Mutations in a nanobody designed against a YjgF-like protein

Target, YjgF-like protein: MSVASTHPSLSIVSTPNAPGAIGPYSQAIKVGDLLFCSGCLPVDPSTGAIPDDVAAQTKQALKNLRAVVEAGGSELGKVAKTTVFLKNMNDFLTVNKYYEDAFGDHKPARSAVEVARLPKDVLVEIECIASLK

Starting nanobody (both chains numbered sequentially): EVQLVESGGGLVQAGGSLGLSCSASGLTDINVVLGWYRQAPGKQREFVARISYSGTTEYADTVKGRFTISRDNAKNTVYLQMNSLKPEDTAVYYCSSDSEFGPMYWGQGTLVTVSS

Predicted structure:
């Protein structure tokens, strides 16, 4: 049984190289010149595993984010805004190290926030908005 | 508690077909994604296929065109039809349940052996 299709002004992005959508959302949506990416959890899309520590989780979340951004036809150098969700703000320096490694010299606008709980009890989740131009 | 029970595994000749099923009970979220992973001896578990509550499917590149996933939401059962089987498909196949908020759950697995 199908429901109403996606409006013609929106394009759905899907890739097996990042965790699949597990709820009523898409991995990313294109609209106009912008790519809106859902928060990426540190789930390895090939194994379903979540690394134990925040350093490994951050690397995996950023790998997943890169995969979604690239599947949308953009690149990390075109990310305009990130939001970093942390279970524990004390992990920020560790998260920030791998965030910097992923973006290199590019410095997107950013919010970083501590949250009460993340899906699957992960330590970090990262979302972004990227330019398609 | 979430319980996933696989069935349908067995020995099959290369080029043959086999159907797997998985019965899920105790699901706490109606919007779960059901799926199949497999683990060959000495290798990491790998994604095979998944299907959302609404019927959207996704497949690993190595099985596209040969495997079909489907689900019966009334019975909370997910199926994996495996056609054109190859020896490299030999693995323990695990059913999975993935929800937006909670942890991922796994079945105990069912062995599929594809003989040359």
């Amino acid at each position: 049984m199908s429901v109403a299709s996606t409006h013609p002004s929106l394009s759905i992005v899907s890739t097996p190289n990042a965790p699949g959508a597990i709820g009523p959302y898409s991995q990313a949506i294109k609209v106009g010149d912008l790519l809106f990416c859902s928060g990426c959890l540190p789930v390895d899309p090939s194994t379903g595993a979540i690394p134990d520590d925040v350093a490994a989780q951050t690397k995996q979340a950023l790998k997943n984010l890169r995969a979604v951004v690239e599947a949308g036809g953009s690149e990390l150098g075109k990310v305009a805004k990130t939001t970093v969700f942390l279970k524990n703000m004390n992990d920020f320096l560790t998260v920030n190290k791998y965030y910097e490694d992923a973006f290199g010299d590019h410095k997107p606008a950013r919010s970083a926030v501590e949250v009460a709980r993340l899906p699957k009890d992960v330590l970090v989740e990262i979302e972004c908005i990227a330019s398609l131009k | 508690e979430v319980q996933l029970v696989e069935s349908g595994g067995g020995l099959v000749q290369a080029g043959g077909s086999l159907g797997l099923s998985c019965s899920a009970s105790g699901l706490t979220d109606i919007n779960v994604v059901l799926g199949w992973y497999r683990q060959a001896p000495g290798k990491q578990r790998e994604f095979v296929a998944r299907i959302s509550y609404s019927g959207t499917t996704e497949y690993a590149d190595t099985v596209k065109g040969r495997f079909t996933i489907s689900r019966d939401n009334a019975k909370n059962t997910v199926y994996l039809q495996m056609n054109s089987l190859k020896p490299e498909d030999t693995a323990v196949y695990y059913c999975s349940s993935d929800s937006e908020f909670g942890p991922m759950y796994w079945g105990q697995g069912t062995l599929v052996t594809v003989s040359s």

All structures, and every judgment of whether a mutation helped, harmed or preserved binding, were computed rather than measured.

(1) The mutant combining V to K at position 33 (CDR1), E to K at position 58 (CDR2) and M to Q at position 104 (CDR3) was predicted to be far less able to bind than the starting design. The original side chains had rested against target I22, P16 and G48, respectively, whereas the mutant could not be placed reliably. Charged or polar groups may have suited these nonpolar contacts poorly, but no single mutation could be blamed.

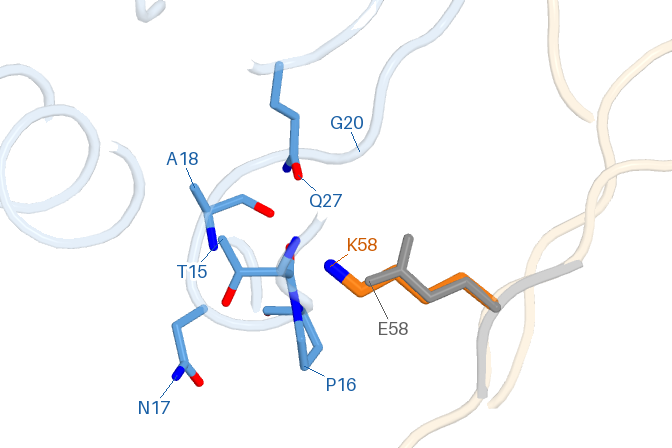
E to K at position 58, overlaid on the earlier pose near target T15, P16 and A18, with the old side chain gray, the new one orange and target residues blue. Throughout, dashed lines are the polar contacts of just the one model drawn; some don't hold up in repeat predictions, and the text doesn't count them.

(2) According to the structural model, D to I at position 98 (CDR3) greatly decreased binding. The aspartate had lain against target I22 and formed a salt bridge with target K120. Isoleucine cannot pair with a lysine's charge, which probably explained why no dependable complex emerged.

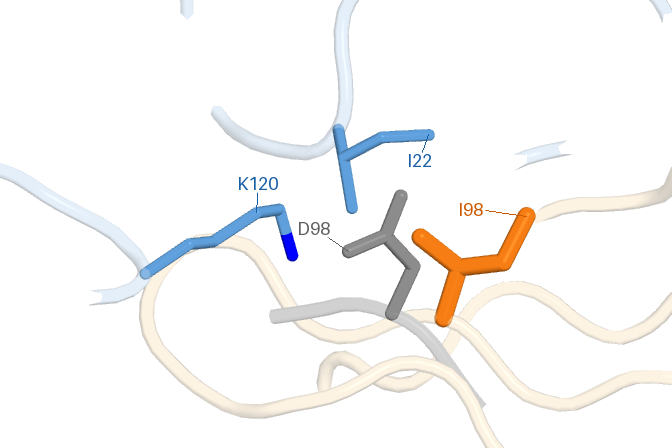
D to I at position 98, with target I22 and K120.

(3) D to R at position 98 with G to Q at position 102 (CDR3) made predicted binding much weaker, and the pose became uncertain. Arginine put a positive charge where target K120 had met a negative one. Glutamine may also have disturbed the backbone hydrogen bond from binder G102 to that lysine.

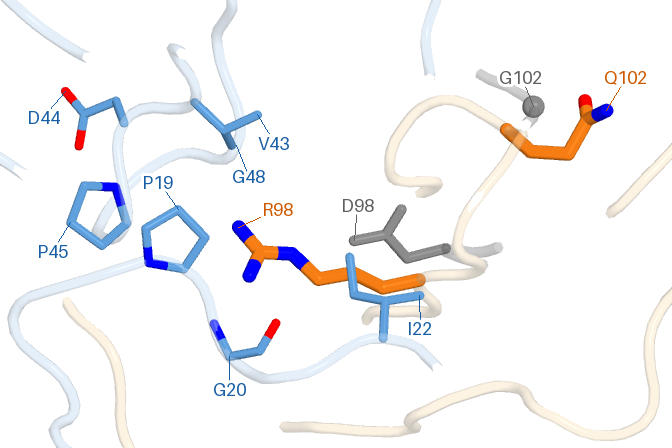
D to R at position 98 and G to Q at position 102, with target residues including I22, V43 and G48.

(4) Incorporating D to Y at position 98 and S to M at position 99 (CDR3) was expected to reduce affinity sharply. Both original residues had held target K120, through the salt bridge and a backbone hydrogen bond, and the mutant had no reliable placement. Loss of the acid was again a plausible cause, although the bulkier methionine may have contributed.

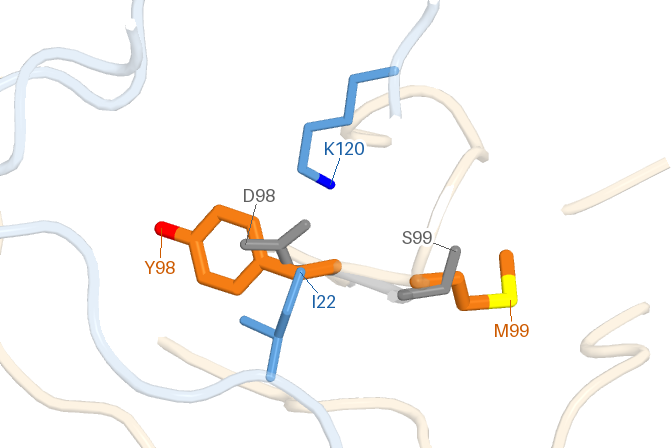
D to Y at position 98 and S to M at position 99, overlaid on the earlier pose with target I22 and K120.

(5) The mutant carrying S to M at position 54 (CDR2) and E to I at position 100 (CDR3) was predicted to bind far less well. Binder S54 had made no lasting contact, and E100 had only grazed target I22 to Y25 and P119. These slight contacts did not explain why the model could no longer settle on a pose.

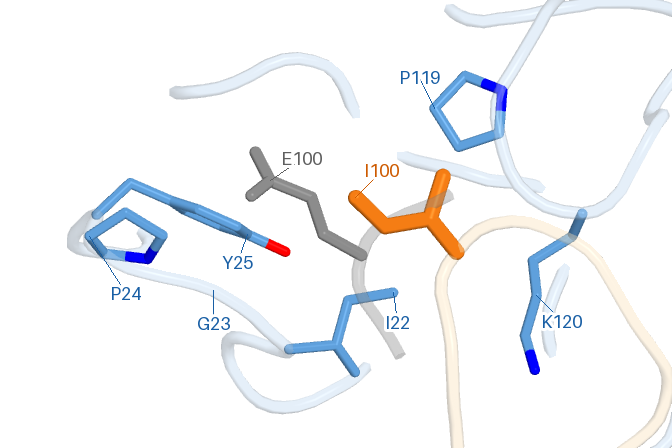
E to I at position 100, with target I22 to Y25, P119 and K120.

(6) In the model, V to W at position 33 with P to D at position 103 (CDR3) left binding essentially unaffected. Tryptophan leaned on target I22 as valine had, neither residue at 103 engaged the target steadily, and binder E58 lost contact with target P16. Position 33 seemed to tolerate a larger hydrophobic group, but the starting design remained the incumbent.

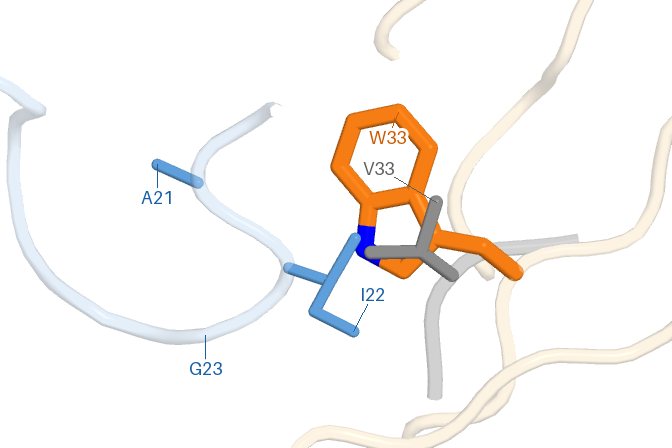
V to W at position 33, with target A21, I22 and G23.

(7) E to I at position 58 with G to R at position 102 made computed binding weaker. Neither the contact of E58 with target P16 nor the hydrogen bond of G102 to target K120 could be confirmed, because the pose was uncertain. An arginine beside that lysine may have been repelled, though its effect was not isolated.

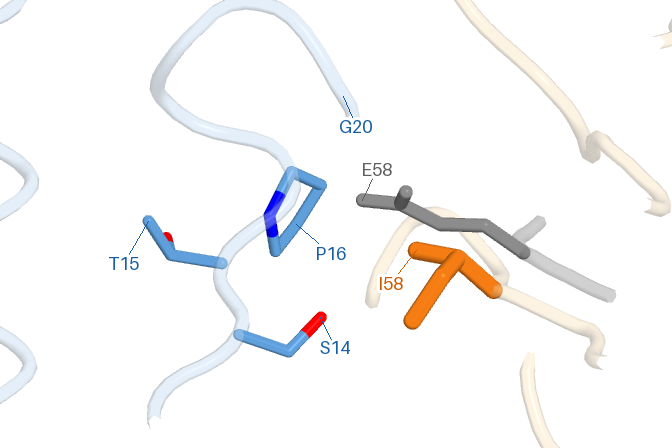
E to I at position 58, with target S14, T15, P16 and G20.

(8) Incorporating F to L at position 101 (CDR3) was predicted to boost affinity. The main-chain hydrogen bond from this position to target K120 persisted, while neighboring binder E100 gained contact with target I22 and G23. The smaller leucine perhaps let the loop sit closer. This mutant became the incumbent.

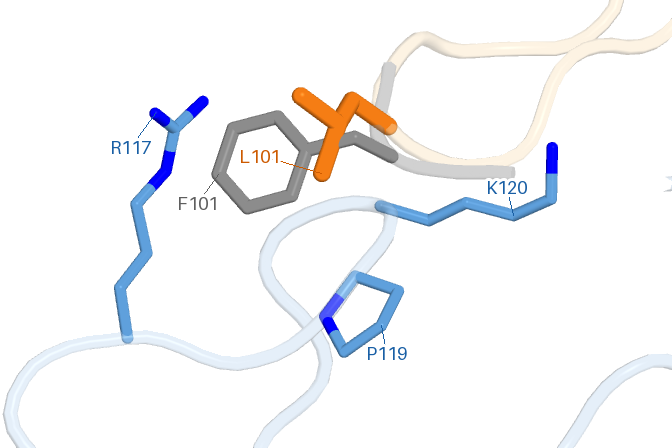
F to L at position 101, with target R117, P119 and K120.

(9) The mutant with V to T at position 32 (CDR1) and L to F at position 101 was predicted to be less able to bind than the incumbent. Position 32 had no steady contact in either form. The restored phenylalanine kept the hydrogen bond and reached target P119, but binder E100 lost target G23, consistent with leucine seating the loop better.

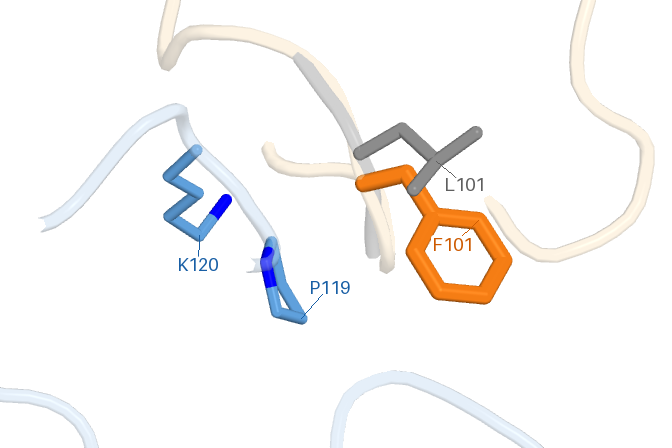
L to F at position 101, with target P119 and K120.

(10) According to the model, S to D at position 54 with M to I at position 104 decreased binding. Position 54 still made no stable contact, and isoleucine covered target G48 as methionine had. The contacts offered no explanation, and the incumbent stood.

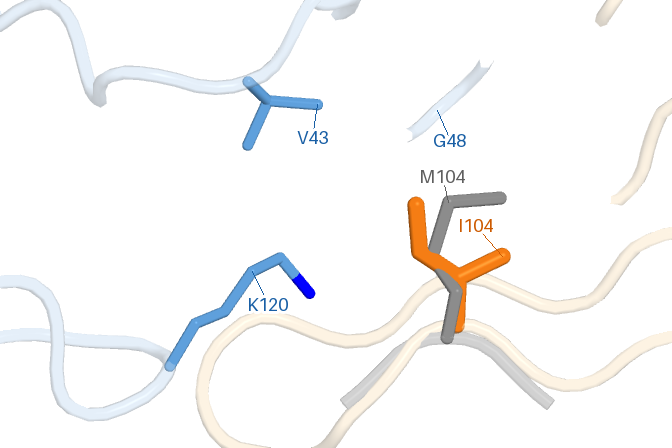
M to I at position 104, with target V43, G48 and K120.

(11) N to Y at position 31 (CDR1), G to S at position 102 and M to I at position 104 together made predicted binding stronger. Asparagine had merely brushed target I22 and P24, whereas tyrosine lay against G23 and P24, a glycine-proline surface well suited to a flat ring. Binder S102 preserved the backbone hydrogen bond to target K120, and I104 stayed on target G48. Binder R50 (CDR2) also gained hydrogen bonds to the backbone of target T15 and A18, and contact with G20. The three mutations shared the credit and entered the incumbent.

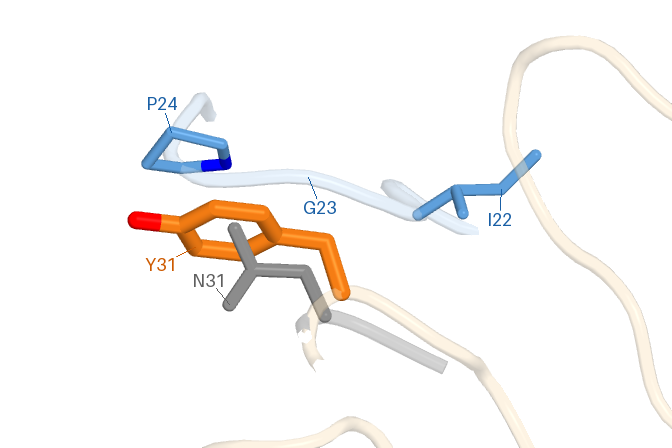
N to Y at position 31, with target I22, G23 and P24.

(12) Incorporating Y to W at position 31 was expected to reduce affinity relative to the incumbent. Tryptophan retained target P24 but not G23, and binder R50 lost its hydrogen bonds to target T15 and A18. The larger ring may have shifted the nanobody's seating.

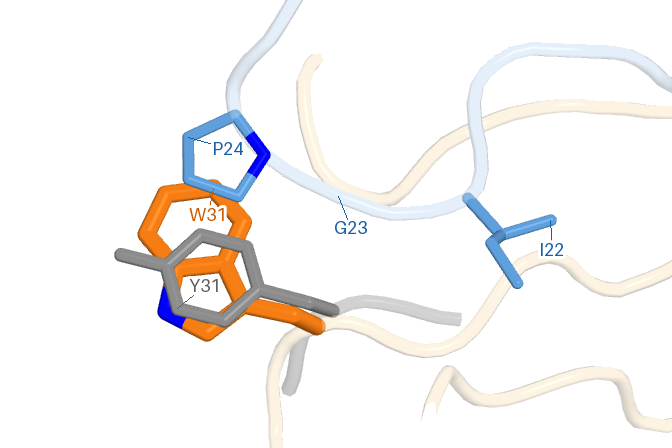
Y to W at position 31, with target I22, G23 and P24.

(13) The mutant bearing I to K at position 30 (CDR1) and S to A at position 99 was predicted to be better able to bind. Neither residue at 30 touched the target consistently, and alanine kept the backbone hydrogen bond to target K120, which evidently needed no serine hydroxyl. Although these contacts did not account for the gain, both mutations were carried forward.

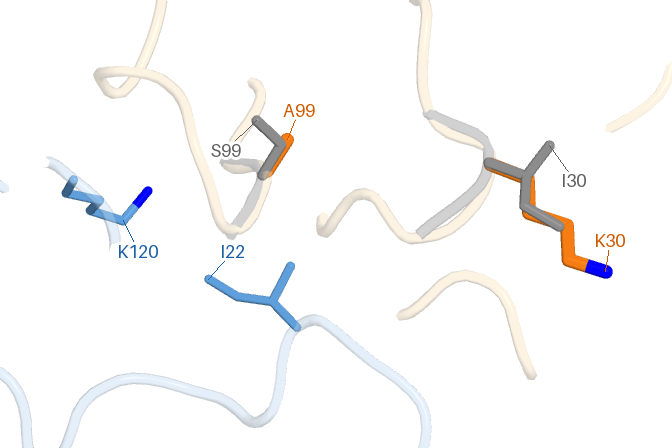
S to A at position 99 and I to K at position 30, with target I22 and K120.

(14) In the structural model, Y to S at position 53 (CDR2) with A to S at position 99 increased binding. Position 53 lacked steady contact before and after, and the restored serine kept the bond to target K120. Binder E100 gained contact with target G23, L101 met target P119, and a main-chain hydrogen bond to K120 passed from E100 to L101. This suggested a subtle resettling of CDR3, attributable to neither mutation alone. The mutant became the incumbent.

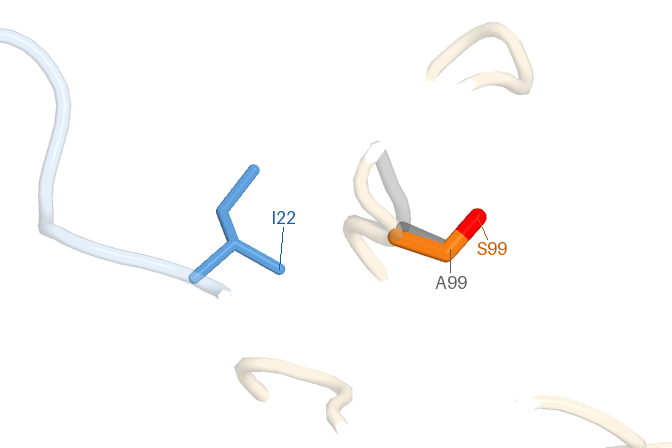
A to S at position 99, with target I22.

(15) Y to F at position 31 with L to I at position 101 made computed binding weaker. Phenylalanine still covered target G23 and P24. Isoleucine kept the hydrogen bond to target K120 but lost P119, and binder E58 lost target T15. Branching near the backbone at 101 or the missing hydroxyl at 31 could have been responsible.

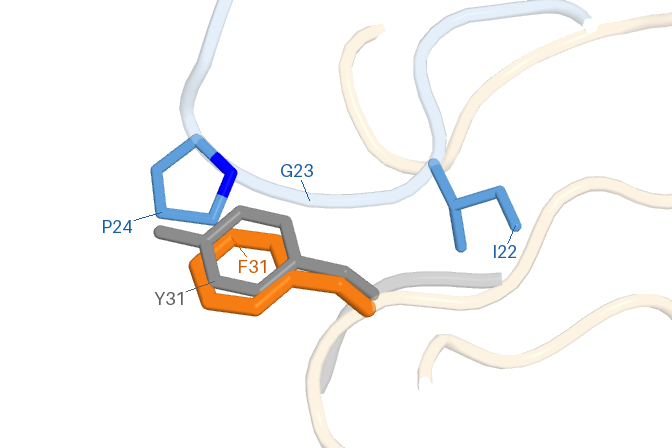
Y to F at position 31, with target I22, G23 and P24.

(16) Incorporating S to Y at position 99, L to F at position 101 and I to M at position 104 was predicted to reduce affinity greatly. The replaced residues had engaged target K120, P119 and G48, and no trustworthy pose remained. Since F101 and M104 had been accommodated in the starting design, crowding by tyrosine was a reasonable suspicion.

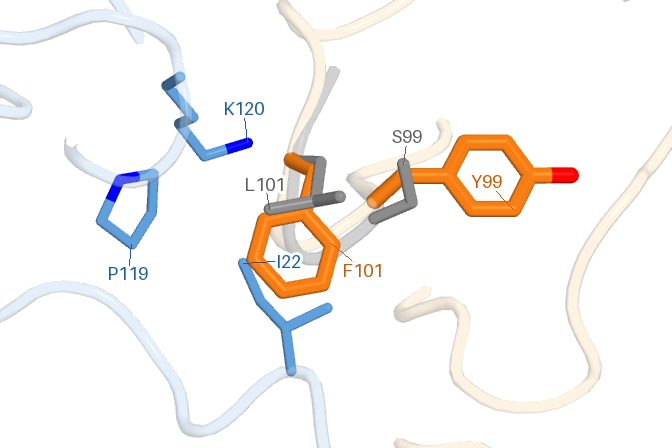
L to F at position 101 and S to Y at position 99, with target I22, P119 and K120.

Mutant 14 was the best overall, with a confidently modelled interface and far better predicted binding than the start. It carried K30, Y31, S53, L101, S102 and I104.

Final nanobody: EVQLVESGGGLVQAGGSLGLSCSASGLTDKYVVLGWYRQAPGKQREFVARISSSGTTEYADTVKGRFTISRDNAKNTVYLQMNSLKPEDTAVYYCSSDSELSPIYWGQGTLVTVSS

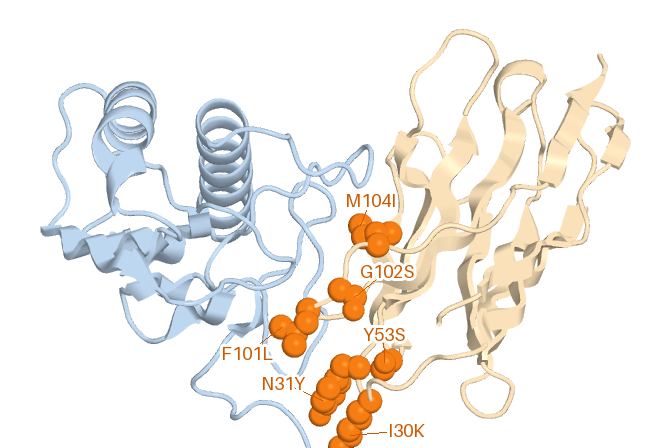
The final complex, with the target pale blue, the binder pale orange and side chains differing from the start as orange spheres.

The predictions favored a CDR3 that held target K120 through an acid at binder position 98 and backbone hydrogen bonds at 99, 101 and 102. Small residues suited 99 and 102, while leucine at 101 lay against target P119. Along target I22 to P24, they favored tyrosine at binder position 31, a hydrophobic residue at 33 and retention of E100. The best design also set binder R50 against the backbone of target T15 and A18, and E58 against target S14 to P16. Binder I104 and framework residues Y37, R45, F47 and W106 covered target S46 to G48. The clearest changes to avoid were loss of D98 and tryptophan at 31 or phenylalanine at 101. Long or bulky side chains at 99 and 102 also appeared unfavorable, although they were tested only alongside other mutations.